# Reading an Antibody Interface on Ribosome-Binding Factor A

## An arginine beside an acidic loop

At the centre of this site stood an arginine, a long, positively charged side chain at the start of a helix. Two more arginines lay near it, and just before it in the sequence came a glutamate and an aspartate. A binder therefore met positive and negative charge almost side by side.

The target was ribosome-binding factor A from a Deltaproteobacteria bacterium, a protein family that assists maturation of the small ribosomal subunit. The binder was an antibody Fv with a heavy chain (HC) and a light chain (LC), each numbered sequentially. Every structure and binding effect described here was computed, and none was measured.

Target sequence: MHRHQETPRRIRVAEHLKHQISEIVLTEVEDPRVAFVTITGVEVSADLRHAKVYFSLIGSEEARQACHRGLMRARGFIKRELAKRVRLRYMPELTFLHDHSLEHGARIEALLKSLHPQEEAAQEEPSPPKIVP

Starting design, the first parent sequence: VH: DVQLQESGPSLVKPSQTLSLTCSVTGDSSNLEGWSWIRKFPGNRLEYMGYVGDEDFIYYNPSLKSRISITRDTSKNQYYLDLNSVTTEDTATYYCANYNQSYWGQGTLVTVSA VL: DIVLTQSPATLSVTPGNSVSLSCRASQSVSDRLHWYQQKSHESPRLLIKYASTLTSGIPSRFRGRGRGTRFRLSINSVETEDFGMYFCQQRQTMPYTFGGGTKLEIK

Predicted starting complex, target first:
């Protein structure tokens, strides 16, 4: 009997990608639209062929949408930089999604006040319904 | 490999508009913003502003009413207009990409009667 | 505007010795502090971005450190081509601002 030998490779890869993508976006992407973005998380598919990259930007909705377009334009560059820094059998396809973490923070505060978890109405995230496979 | 080069007049009279062009050659396909920076006599550097895609424009407030930065992407050229110049605008003017990893050679502009 | 104060204004060094240059910000700029070298009759060259990230093509004898309001640029074993002006720039808060520079000269 021993510890978790099947630590999901998907989770380890996701954490490594988050770190490397954050560094690349911060230091290498040459676009003012993404200059102040934060990469908040990465989720990798089970086959490691696709990665959802979550981002947050303090500012207007227009600035956030411009940031998304800037990230999408830089996608090829980001993948090439990742190839220099990460050893993967396959370089995953990247999708950039807005992180609704501000709503999660407000929800946690509401939960602490109520003593019971309280699911707020999903006003924000079109996440699953707007991700159309 | 990217090269930038400034061009324009080296002498401008007070109250006129200083107009400079930055010409970009080489593979700039991953560069989405362009800046102007100037260096005064005495080694003081000033960031003037930038222009990026989708009209992302920033002007230093010290120059706000006098400065215009524009682009012609079909020619891969970027322009600086500085209105109503005085002798205090005498400086070497540089263009650079947004993150300032590529710089032009710089062009000295003297404002003198 | 954020004021960057560089010290010393002039630093004289014999090639082969090591030096350290200081940049101090009037308020926190996090790690958004960059270092440039400018030799006589040349354009500025980006050396260090984001306080400590060495730009591609810059020799490893250059090292940046710092966070917040205090930053240093170190040059280990100065070479003759290293003499010139060194500027720091903050890009945390617009307008982006530069320090007044440190002149590195041969002793």
């Amino acid at each position: 009997m021993h510890r978790h030998q099947e630590t999901p490779r998907r989770i380890r890869v996701a954490e490594h990608l988050k770190h490397q993508i954050s560094e690349i976006v911060l230091t290498e992407v040459e676009d003012p639209r993404v200059a102040f973005v934060t990469i908040t998380g990465v989720e990798v598919s089970a086959d490691l062929r696709h990665a959802k990259v979550y981002f947050s930007l303090i500012g207007s909705e227009e600035a956030r949408q411009a940031c998304h377009r800037g990230l999408m334009r830089a996608r090829g560059f980001i993948k090439r930089e990742l190839a220099k820094r990460v050893r993967l059998r396959y370089m995953p396809e990247l999708t950039f999604l807005h992180d609704h973490s501000l709503e999660h923070g407000a929800r946690i505060e509401a939960l602490l006040k109520s003593l019971h978890p309280q699911e707020e109405a999903a006003q924000e995230e079109p996440s699953p319904p707007k991700i159309v496979p | 490999d990217v090269q930038l080069q400034e061009s324009g007049p080296s002498l401008v009279k007070p109250s006129q508009t200083l107009s400079l062009t930055c010409s970009v050659t080489g593979d700039s396909s991953n560069l989405e913003g362009w800046s102007w920076i100037r260096k005064f006599p005495g080694n003081r550097l000033e960031y003037m502003g930038y222009v990026g895609d989708e009209d992302f424009i920033y002007y230093n407030p010290s120059l706000k009413s006098r400065i215009s930065i524009t682009r012609d992407t079909s020619k891969n050229q970027y322009y600086l207009d500085l209105n109503s110049v005085t002798t205090e605008d005498t400086a070497t003017y540089y263009c650079a990409n947004y993150n300032q990893s590529y710089w032009g050679q710089g062009t000295l502009v003297t404002v003198s009667a | 505007d954020i004021v960057l104060t560089q010290s010393p204004a002039t630093l004289s060094v014999t090639p082969g010795n090591s030096v350290s240059l200081s940049c101090r910000a009037s308020q926190s700029v996090s790690d958004r502090l960059h270092w440039y070298q400018q030799k006589s009759h040349e354009s500025p060259r980006l050396l260090i971005k984001y306080a400590s990230t060495l730009t591609s093509g810059i020799p490893s004898r250059f090292r940046g450190r710092g966070r917040g309001t205090r930053f240093r640029l170190s040059i280990n074993s100065v070479e003759t081509e290293d003499f010139g002006m060194y500027f720091c720039q903050q890009r945390q808060t617009m307008p982006y601002t530069f320090g007044g520079g440190t002149k590195l000269e041969i002793k």

The central arginine was target Arg33, with Arg69 and Arg73 nearby and Glu30 and Asp31 before it. In the starting model, HC Asp53 and HC Glu54 formed salt bridges with the arginines, while HC Tyr50 and HC Tyr98 packed against target Pro32. On the other side, LC Lys49 paired with target Glu28, and LC Tyr50 lay on target Leu26 and Thr27.

## The first heavy-chain loop and Glu30

Round 1 combined HC leucine 31 to phenylalanine, HC glycine 33 to proline and HC tyrosine 50 to asparagine. Against the parent sequence, the predicted binding advantage went to the parent, by a large margin. HC Leu31 had packed on target Glu30, HC Gly33 had grazed Glu30 and Pro32, and HC Tyr50 had covered Pro32. The variant gave no reliable placement, so its new contacts were unknown. Asparagine, smaller and more polar than tyrosine, may have covered Pro32 poorly.

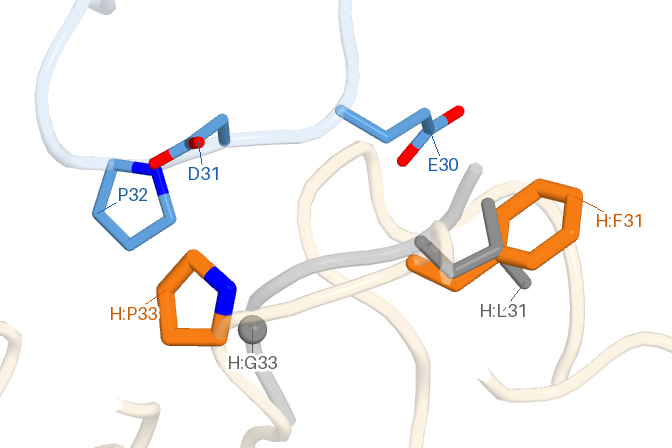
HC leucine 31 to phenylalanine and HC glycine 33 to proline near target Glu30, Asp31 and Pro32, modelled on the earlier pose, with the old side chains gray, the new ones orange and the target's residues blue. In every panel, a dashed line is a polar contact in that particular model; the text follows the consensus of the predictions, so the two can differ.

Round 2 returned to the starting design and took up HC asparagine 30 to threonine, HC glycine 33 to valine, HC tyrosine 98 to aspartate and HC serine 101 to threonine. Together they were predicted to hurt binding badly, and the parent stayed in place. HC Tyr98 had packed on target Pro32 and Ala35, HC Asn30 on Phe77, and HC Ser101 had hydrogen-bonded to Glu30. Again the model could not place the variant dependably. One likely factor was the aspartate, which brought negative charge close to an acidic loop.

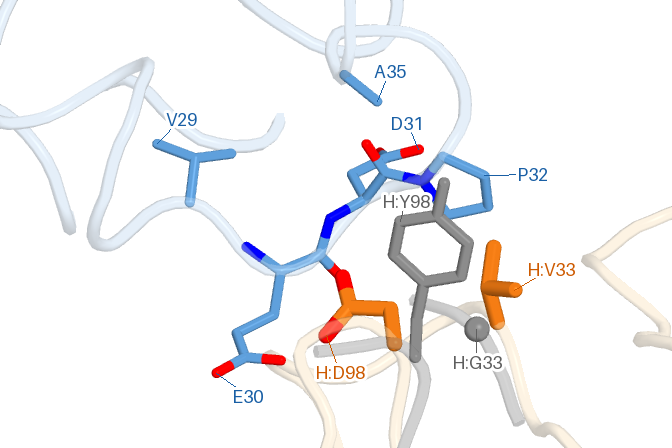
HC tyrosine 98 to aspartate and HC glycine 33 to valine, modelled on the earlier pose, with target Val29, Glu30, Asp31, Pro32 and Ala35.

## The acids facing the arginines

The round 3 variant, with HC aspartate 53 to glutamine, HC glutamate 54 to glutamine and LC arginine 91 to tyrosine, showed strongly reduced predicted binding. The parent was kept. HC Asp53 had formed salt bridges with target Arg33 and Arg73, and HC Glu54 with Arg33 and Arg69; LC Arg91 had only grazed Phe36. No trustworthy pose emerged for the variant. Glutamine is polar but uncharged, so the loss of those charge pairs probably mattered.

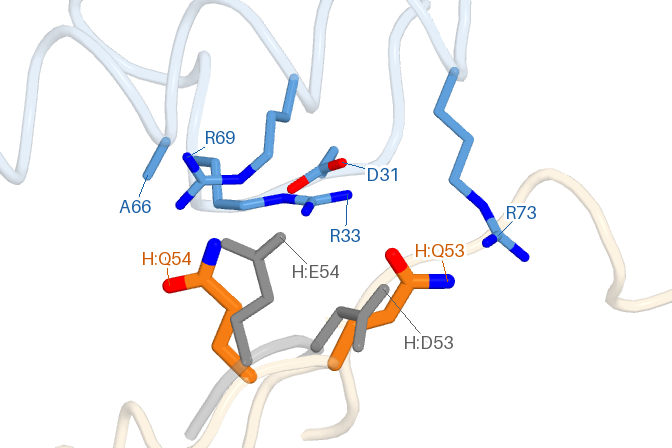
HC glutamate 54 to glutamine and HC aspartate 53 to glutamine, modelled on the earlier pose, with target Asp31, Arg33, Ala66, Arg69 and Arg73.

## Heavy-chain position 32 and the light-chain edge

Round 4 paired HC glutamate 32 to proline with LC aspartate 31 to arginine. Against the parent sequence, the predicted advantage went to the variant, and it was large, so both substitutions were carried forward. HC Glu32 had made a salt bridge with target Arg73 but had also set its negative charge close to Asp31. HC Pro32 gave up the salt bridge and packed on Glu30, Asp31 and Arg73. LC Arg31, where an aspartate had merely grazed Leu26, gained a salt bridge with target Glu23. Easing one repulsion and adding one attraction would fit the result, though the two effects were not separated.

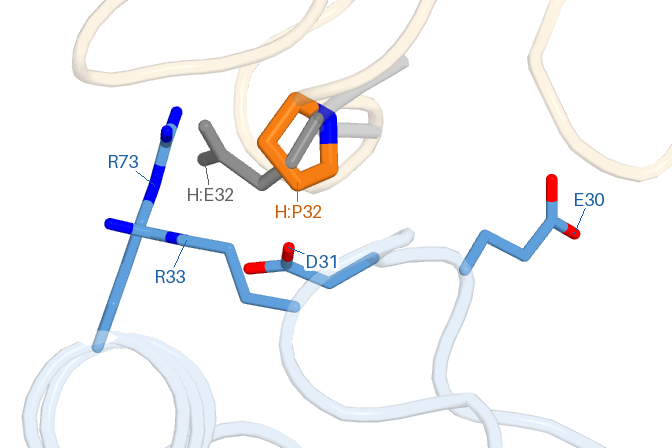
HC glutamate 32 to proline beside target Glu30, Asp31, Arg33 and Arg73.

Round 5 examined HC proline 32 to aspartate, HC tyrosine 50 to phenylalanine and HC glycine 52 to methionine. The combination was predicted to hurt binding severely, and the parent from round 4 remained. HC Pro32 had been packing on target Glu30, Asp31 and Arg73, and HC Tyr50 on Pro32, while HC Gly52 had no lasting contact. The variant's pose was too uncertain to interpret. Aspartate would have restored a negative charge beside Asp31, a plausible part of the cost.

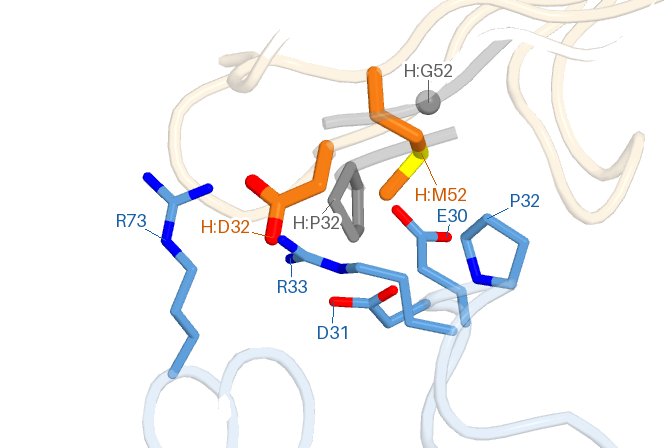
HC proline 32 to aspartate and HC glycine 52 to methionine near target Glu30, Asp31, Pro32, Arg33 and Arg73.

## The second heavy-chain loop and the arginine cluster

The round 6 variant, HC glycine 52 to aspartate with HC glutamate 54 to tryptophan, showed plainly reduced predicted binding, and the parent was retained. HC Trp54 packed broadly on target Asp31, Arg33 and Arg73, but the salt bridges of HC Glu54 to Arg33 and Arg69 were gone. So were those of the unchanged HC Asp53. HC Asp52 did little more than skim Pro32 and Arg33. Aromatic surface apparently did not make up for the lost charge pairing.

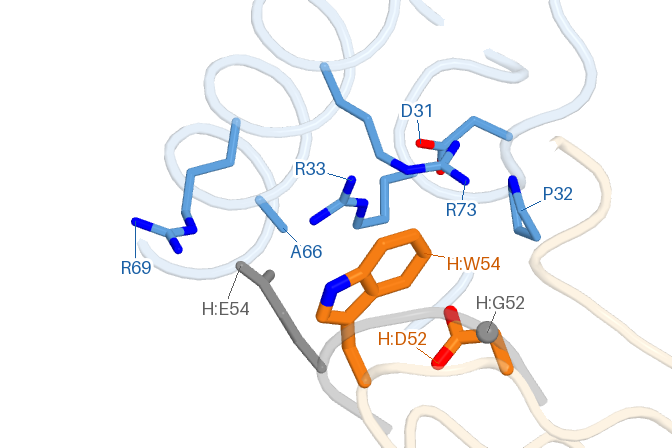
HC glutamate 54 to tryptophan and HC glycine 52 to aspartate, with target Asp31, Pro32, Arg33, Ala66, Arg69 and Arg73.

Round 7 joined HC leucine 31 to aspartate with HC glutamate 54 to aspartate. Against the parent sequence, the predicted advantage was plainly the parent's, which stood. HC Asp54 kept a salt bridge with target Arg33 and packed on Arg73, but lost its pairing with Arg69. HC Asp31 lost the packing that leucine had made on Glu30. The whole pose also shifted, bringing HC Asn30 onto Arg80 and HC Pro32 onto Phe77. An acid at HC 31, close to acidic Glu30, may have contributed.

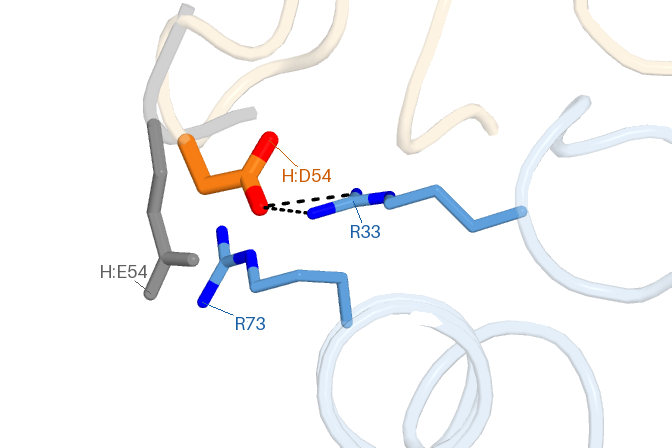
HC glutamate 54 to aspartate with target Arg33 and Arg73, the old binder laid onto the new pose.

Round 8 turned to HC aspartate 53 to phenylalanine and LC arginine 91 to tyrosine. They were predicted to hurt binding greatly, and the parent was unchanged. HC Phe53 packed on target Arg73 but could not replace the salt bridges to Arg33 and Arg73. LC Tyr91 touched Leu26 and Phe36 only lightly. The pose moved, and LC Arg31 lost its salt bridge with Glu23. The missing negative charge at HC 53 was a reasonable suspect.

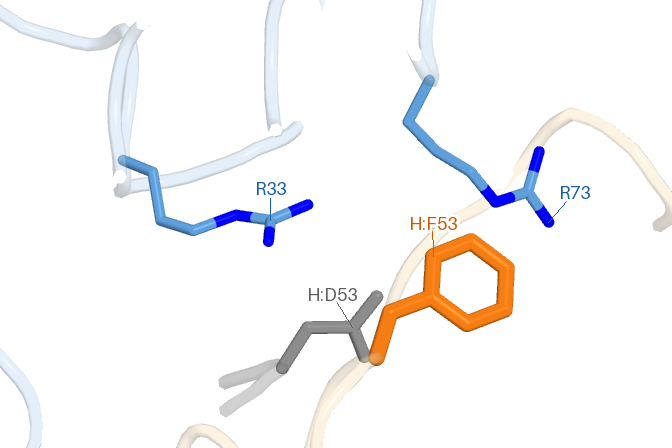
HC aspartate 53 to phenylalanine beside target Arg33 and Arg73.

## The third heavy-chain loop

The round 9 variant, carrying HC glycine 33 to leucine, HC tyrosine 98 to arginine, HC asparagine 99 to arginine and LC tyrosine 50 to arginine, showed greatly reduced predicted binding. Nothing was carried forward. HC Tyr98 had packed on target Asp31, Pro32 and Ala35, HC Asn99 on Glu30, and LC Tyr50 on Leu26 and Thr27. The variant could not be placed with confidence. Losing two packed tyrosines at once may have outweighed any attraction between the new arginines and the acidic loop.

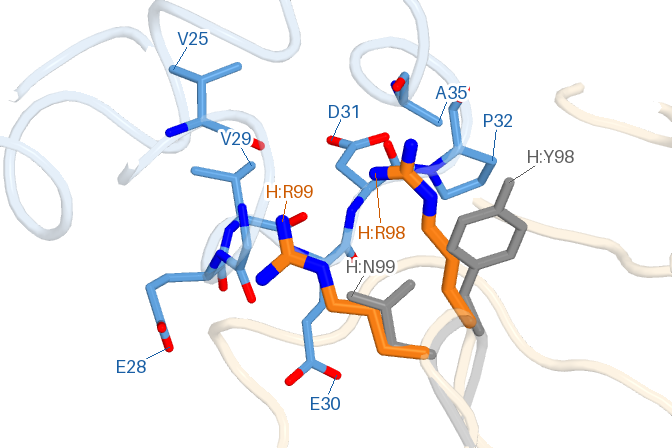
HC tyrosine 98 to arginine and HC asparagine 99 to arginine, modelled on the earlier pose, near target residues Val25 to Ala35.

Round 10 brought together HC leucine 31 to isoleucine, HC asparagine 99 to lysine and LC arginine 91 to serine. Against the parent sequence, the predicted advantage went plainly to the variant, which became the new parent with all three substitutions. The side chain of HC Lys99 hydrogen-bonded to the backbone of target Leu26 and Val29, while its own backbone bonded to Glu30. HC Ile31 still packed on Glu30, and LC Ser91, like the arginine before it, just brushed Phe36. Lysine's positive charge suited the neighbourhood of Glu30, although its share of the gain was not isolated.

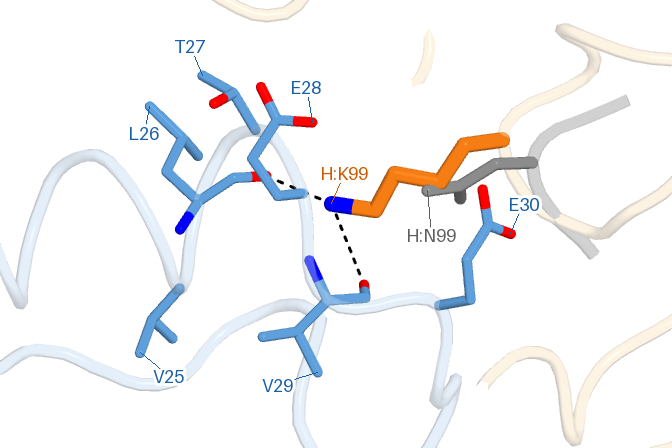
HC asparagine 99 to lysine among target Val25, Leu26, Thr27, Glu28, Val29 and Glu30.

## The light-chain arginine and the outer second loop

Round 11 considered HC serine 29 to valine, HC glycine 33 to arginine, HC glutamate 54 to leucine and LC arginine 32 to tyrosine. As a set they were predicted to hurt binding severely, leaving the parent in place. The side chain of LC Arg32 had hydrogen-bonded to the backbone of target Ala35 and packed on Phe36. HC Glu54 had held Arg33 and Arg69, and HC Gly33 had shared a backbone-to-backbone hydrogen bond with Glu30. The variant's contacts could not be read reliably, but leucine cannot form a salt bridge, which may explain part of the loss.

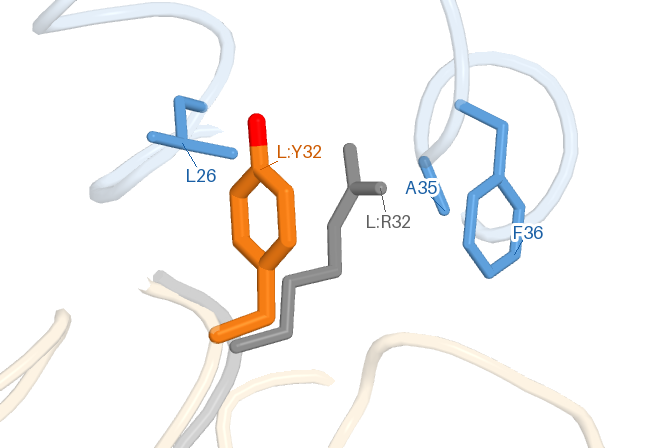
LC arginine 32 to tyrosine, modelled on the earlier pose, with target Leu26, Ala35 and Phe36.

The round 12 variant, with HC serine 29 to threonine, HC glutamate 54 to alanine, HC phenylalanine 56 to valine and LC arginine 32 to aspartate, showed far lower predicted binding. The parent was kept. HC Phe56 had packed on target Arg33, next to the salt bridges of HC Glu54. With no dependable pose, blame could not be divided, but alanine and valine offered less charge and less surface to the arginines.

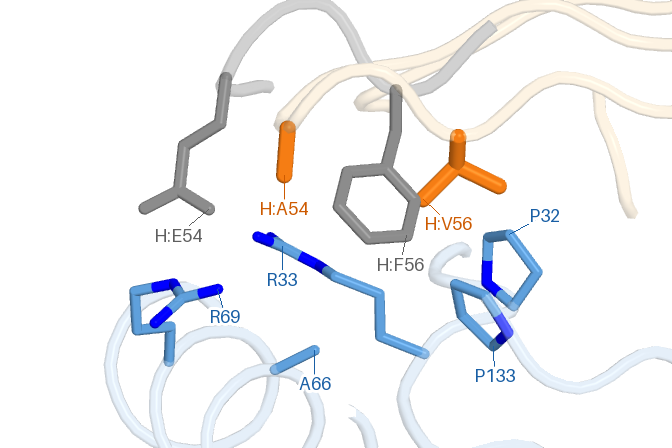
HC phenylalanine 56 to valine and HC glutamate 54 to alanine near target Pro32, Arg33, Ala66 and Arg69.

## The helix face around Phe77

Round 13 combined HC serine 29 to tyrosine, HC asparagine 30 to tyrosine, LC threonine 53 to isoleucine and LC methionine 94 to leucine. Against the parent sequence, the predicted advantage was plainly the variant's, and all four substitutions were carried forward. HC Tyr30 packed on target Gly76, Phe77 and Arg80, where asparagine had reached only Phe77. The backbone of HC Tyr29 hydrogen-bonded to Arg73, and LC Ile53 packed on Thr27. LC position 94 had no lasting contact before or after. The larger aromatic surface at HC 30 was one possible source of the gain.

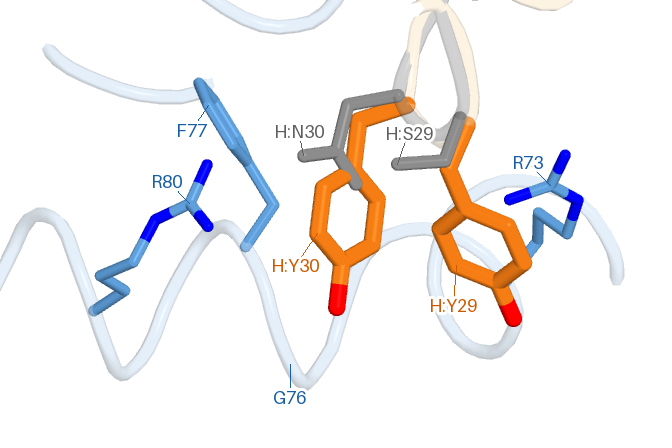
HC asparagine 30 to tyrosine and HC serine 29 to tyrosine, with target Arg73, Gly76, Phe77 and Arg80.

Round 14 revisited this pair with HC tyrosine 29 to serine and HC tyrosine 30 to histidine. Predicted binding was essentially unchanged, so the parent stayed. HC His30 packed only on target Phe77, and HC Ser29 lost the backbone hydrogen bond to Arg73. Since fewer contacts brought no clear penalty, the two tyrosines were perhaps not essential to the previous gain.

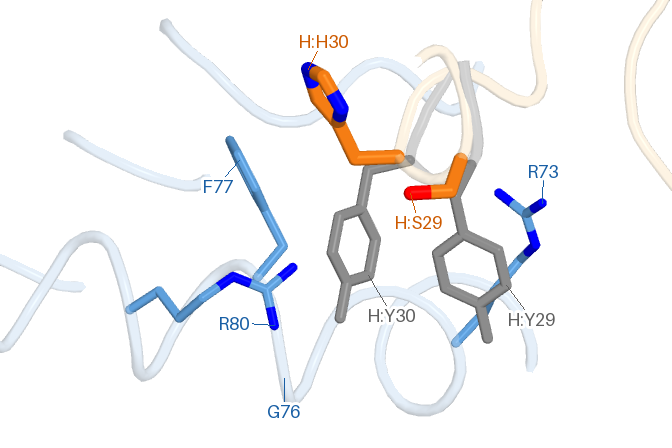
HC tyrosine 30 to histidine and HC tyrosine 29 to serine beside target Arg73, Gly76, Phe77 and Arg80.

## Around Pro32 and Thr27

The round 15 variant, with HC tyrosine 50 to methionine, HC asparagine 97 to tyrosine and LC isoleucine 53 to leucine, showed strongly reduced predicted binding, and the parent was retained. HC Met50 still packed on target Pro32, and LC Leu53 on Thr27. HC Tyr97 packed on Glu30 but lost asparagine's hydrogen bond to it. That lost polar contact may have counted, though the contacts did not fully explain so large a drop.

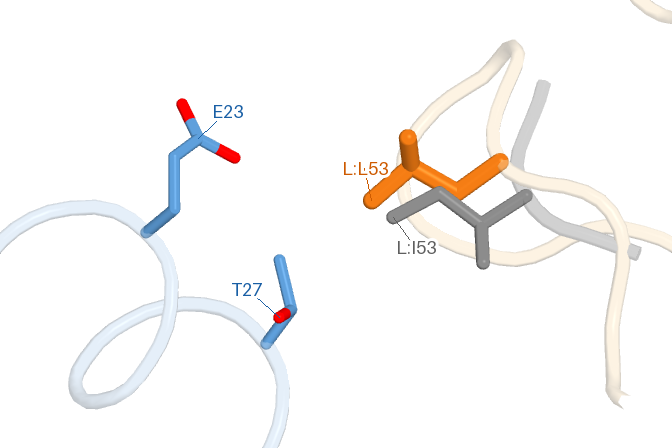
LC isoleucine 53 to leucine near target Glu23 and Thr27.

Round 16 joined HC tyrosine 30 to isoleucine, HC isoleucine 31 to valine and LC tyrosine 96 to phenylalanine. Against the parent sequence, the predicted advantage was plainly the parent's, and it remained. HC Ile30 left target Gly76, Phe77 and Arg80 and only skimmed Arg73. HC Val31 still packed on Glu30, but the backbone bond between HC Gly33 and Glu30 disappeared. The loss of aromatic packing at HC 30 may have contributed.

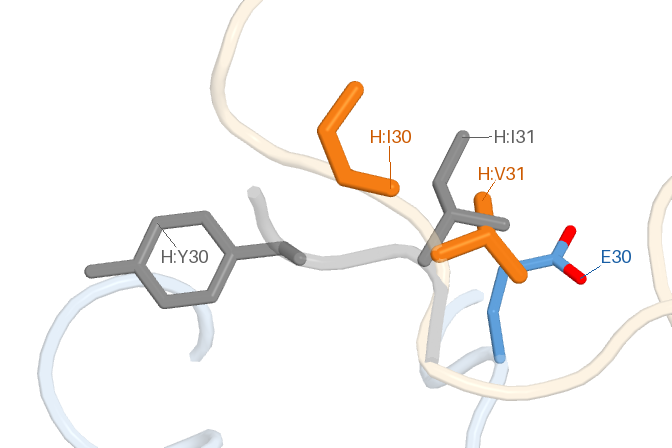
HC tyrosine 30 to isoleucine and HC isoleucine 31 to valine near target Glu30, the old binder laid onto the new pose.

Round 17 dealt with HC tyrosine 30 to leucine, HC tyrosine 50 to glycine, HC phenylalanine 56 to tyrosine and LC isoleucine 53 to valine. They were predicted to hurt binding severely, and the parent was not replaced. HC Tyr56 kept the packing on target Pro32 and Arg33, whereas HC Gly50 had no lasting contact and HC Leu30 barely reached Glu30. The pose shifted as well. Glycine has no side chain to cover Pro32, a likely part of the loss.

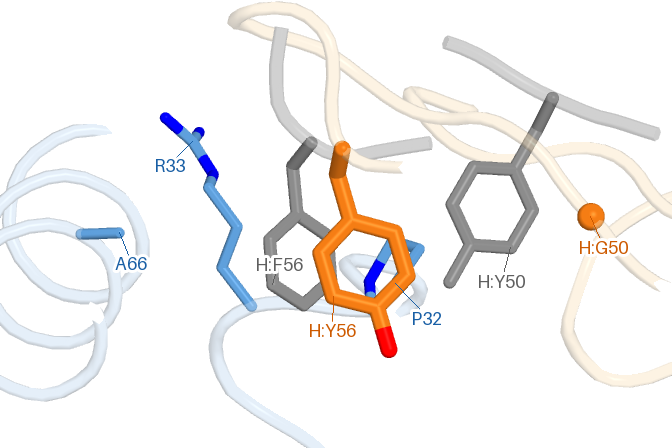
HC phenylalanine 56 to tyrosine and HC tyrosine 50 to glycine, with target Pro32, Arg33 and Ala66.

## The final complex and its lessons

The overall best was the parent established in round 13, predicted to bind far better than the starting design.

Final design: VH: DVQLQESGPSLVKPSQTLSLTCSVTGDSYYIPGWSWIRKFPGNRLEYMGYVGDEDFIYYNPSLKSRISITRDTSKNQYYLDLNSVTTEDTATYYCANYKQSYWGQGTLVTVSA VL: DIVLTQSPATLSVTPGNSVSLSCRASQSVSRRLHWYQQKSHESPRLLIKYASILTSGIPSRFRGRGRGTRFRLSINSVETEDFGMYFCQQSQTLPYTFGGGTKLEIK

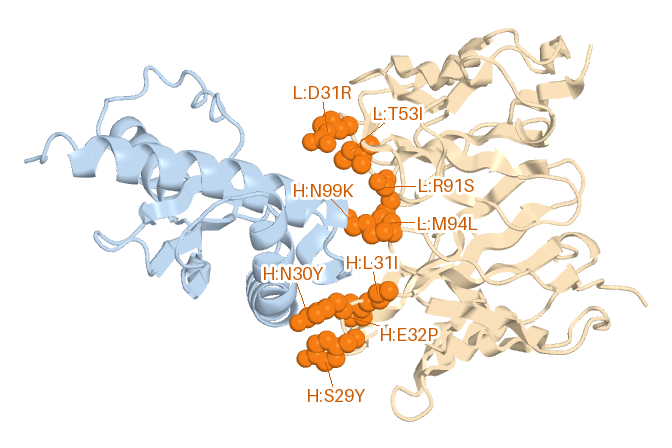
The whole final complex, with the target pale blue, the binder pale orange and the side chains that differ from the start shown as orange spheres.

The predictions favored a binder that answered each charge on this target with its opposite. Facing Arg33, Arg69 and Arg73, they favored acids at HC 53 and 54. Every replacement tried there, whether neutral, aromatic or merely shorter, belonged to a losing combination. Facing Glu30 and Asp31, they favored uncharged proline at HC 32 and lysine at HC 99, and acids at HC 31, 32 and 98 were best avoided. On the light chain, arginine at position 31 suited Glu23, arginine at 32 suited Ala35 and Phe36, and the unchanged LC Lys49 paired with Glu28.

Between the charges, the target seemed to want packing. Tyrosines at HC 50 and 98 covered Pro32, HC Phe56 lay against Pro32 and Arg33, and LC Tyr50 rested on Leu26 and Thr27. Glycine at HC 33 was also worth keeping, since all four replacements appeared in heavily losing sets. HC 30 was more forgiving: tyrosine and histidine came out about equal, while isoleucine and leucine appeared only in losing sets.

Most substitutions were tested in groups, so these lessons describe patterns rather than proven individual effects. Whether the final design truly binds remained unknown.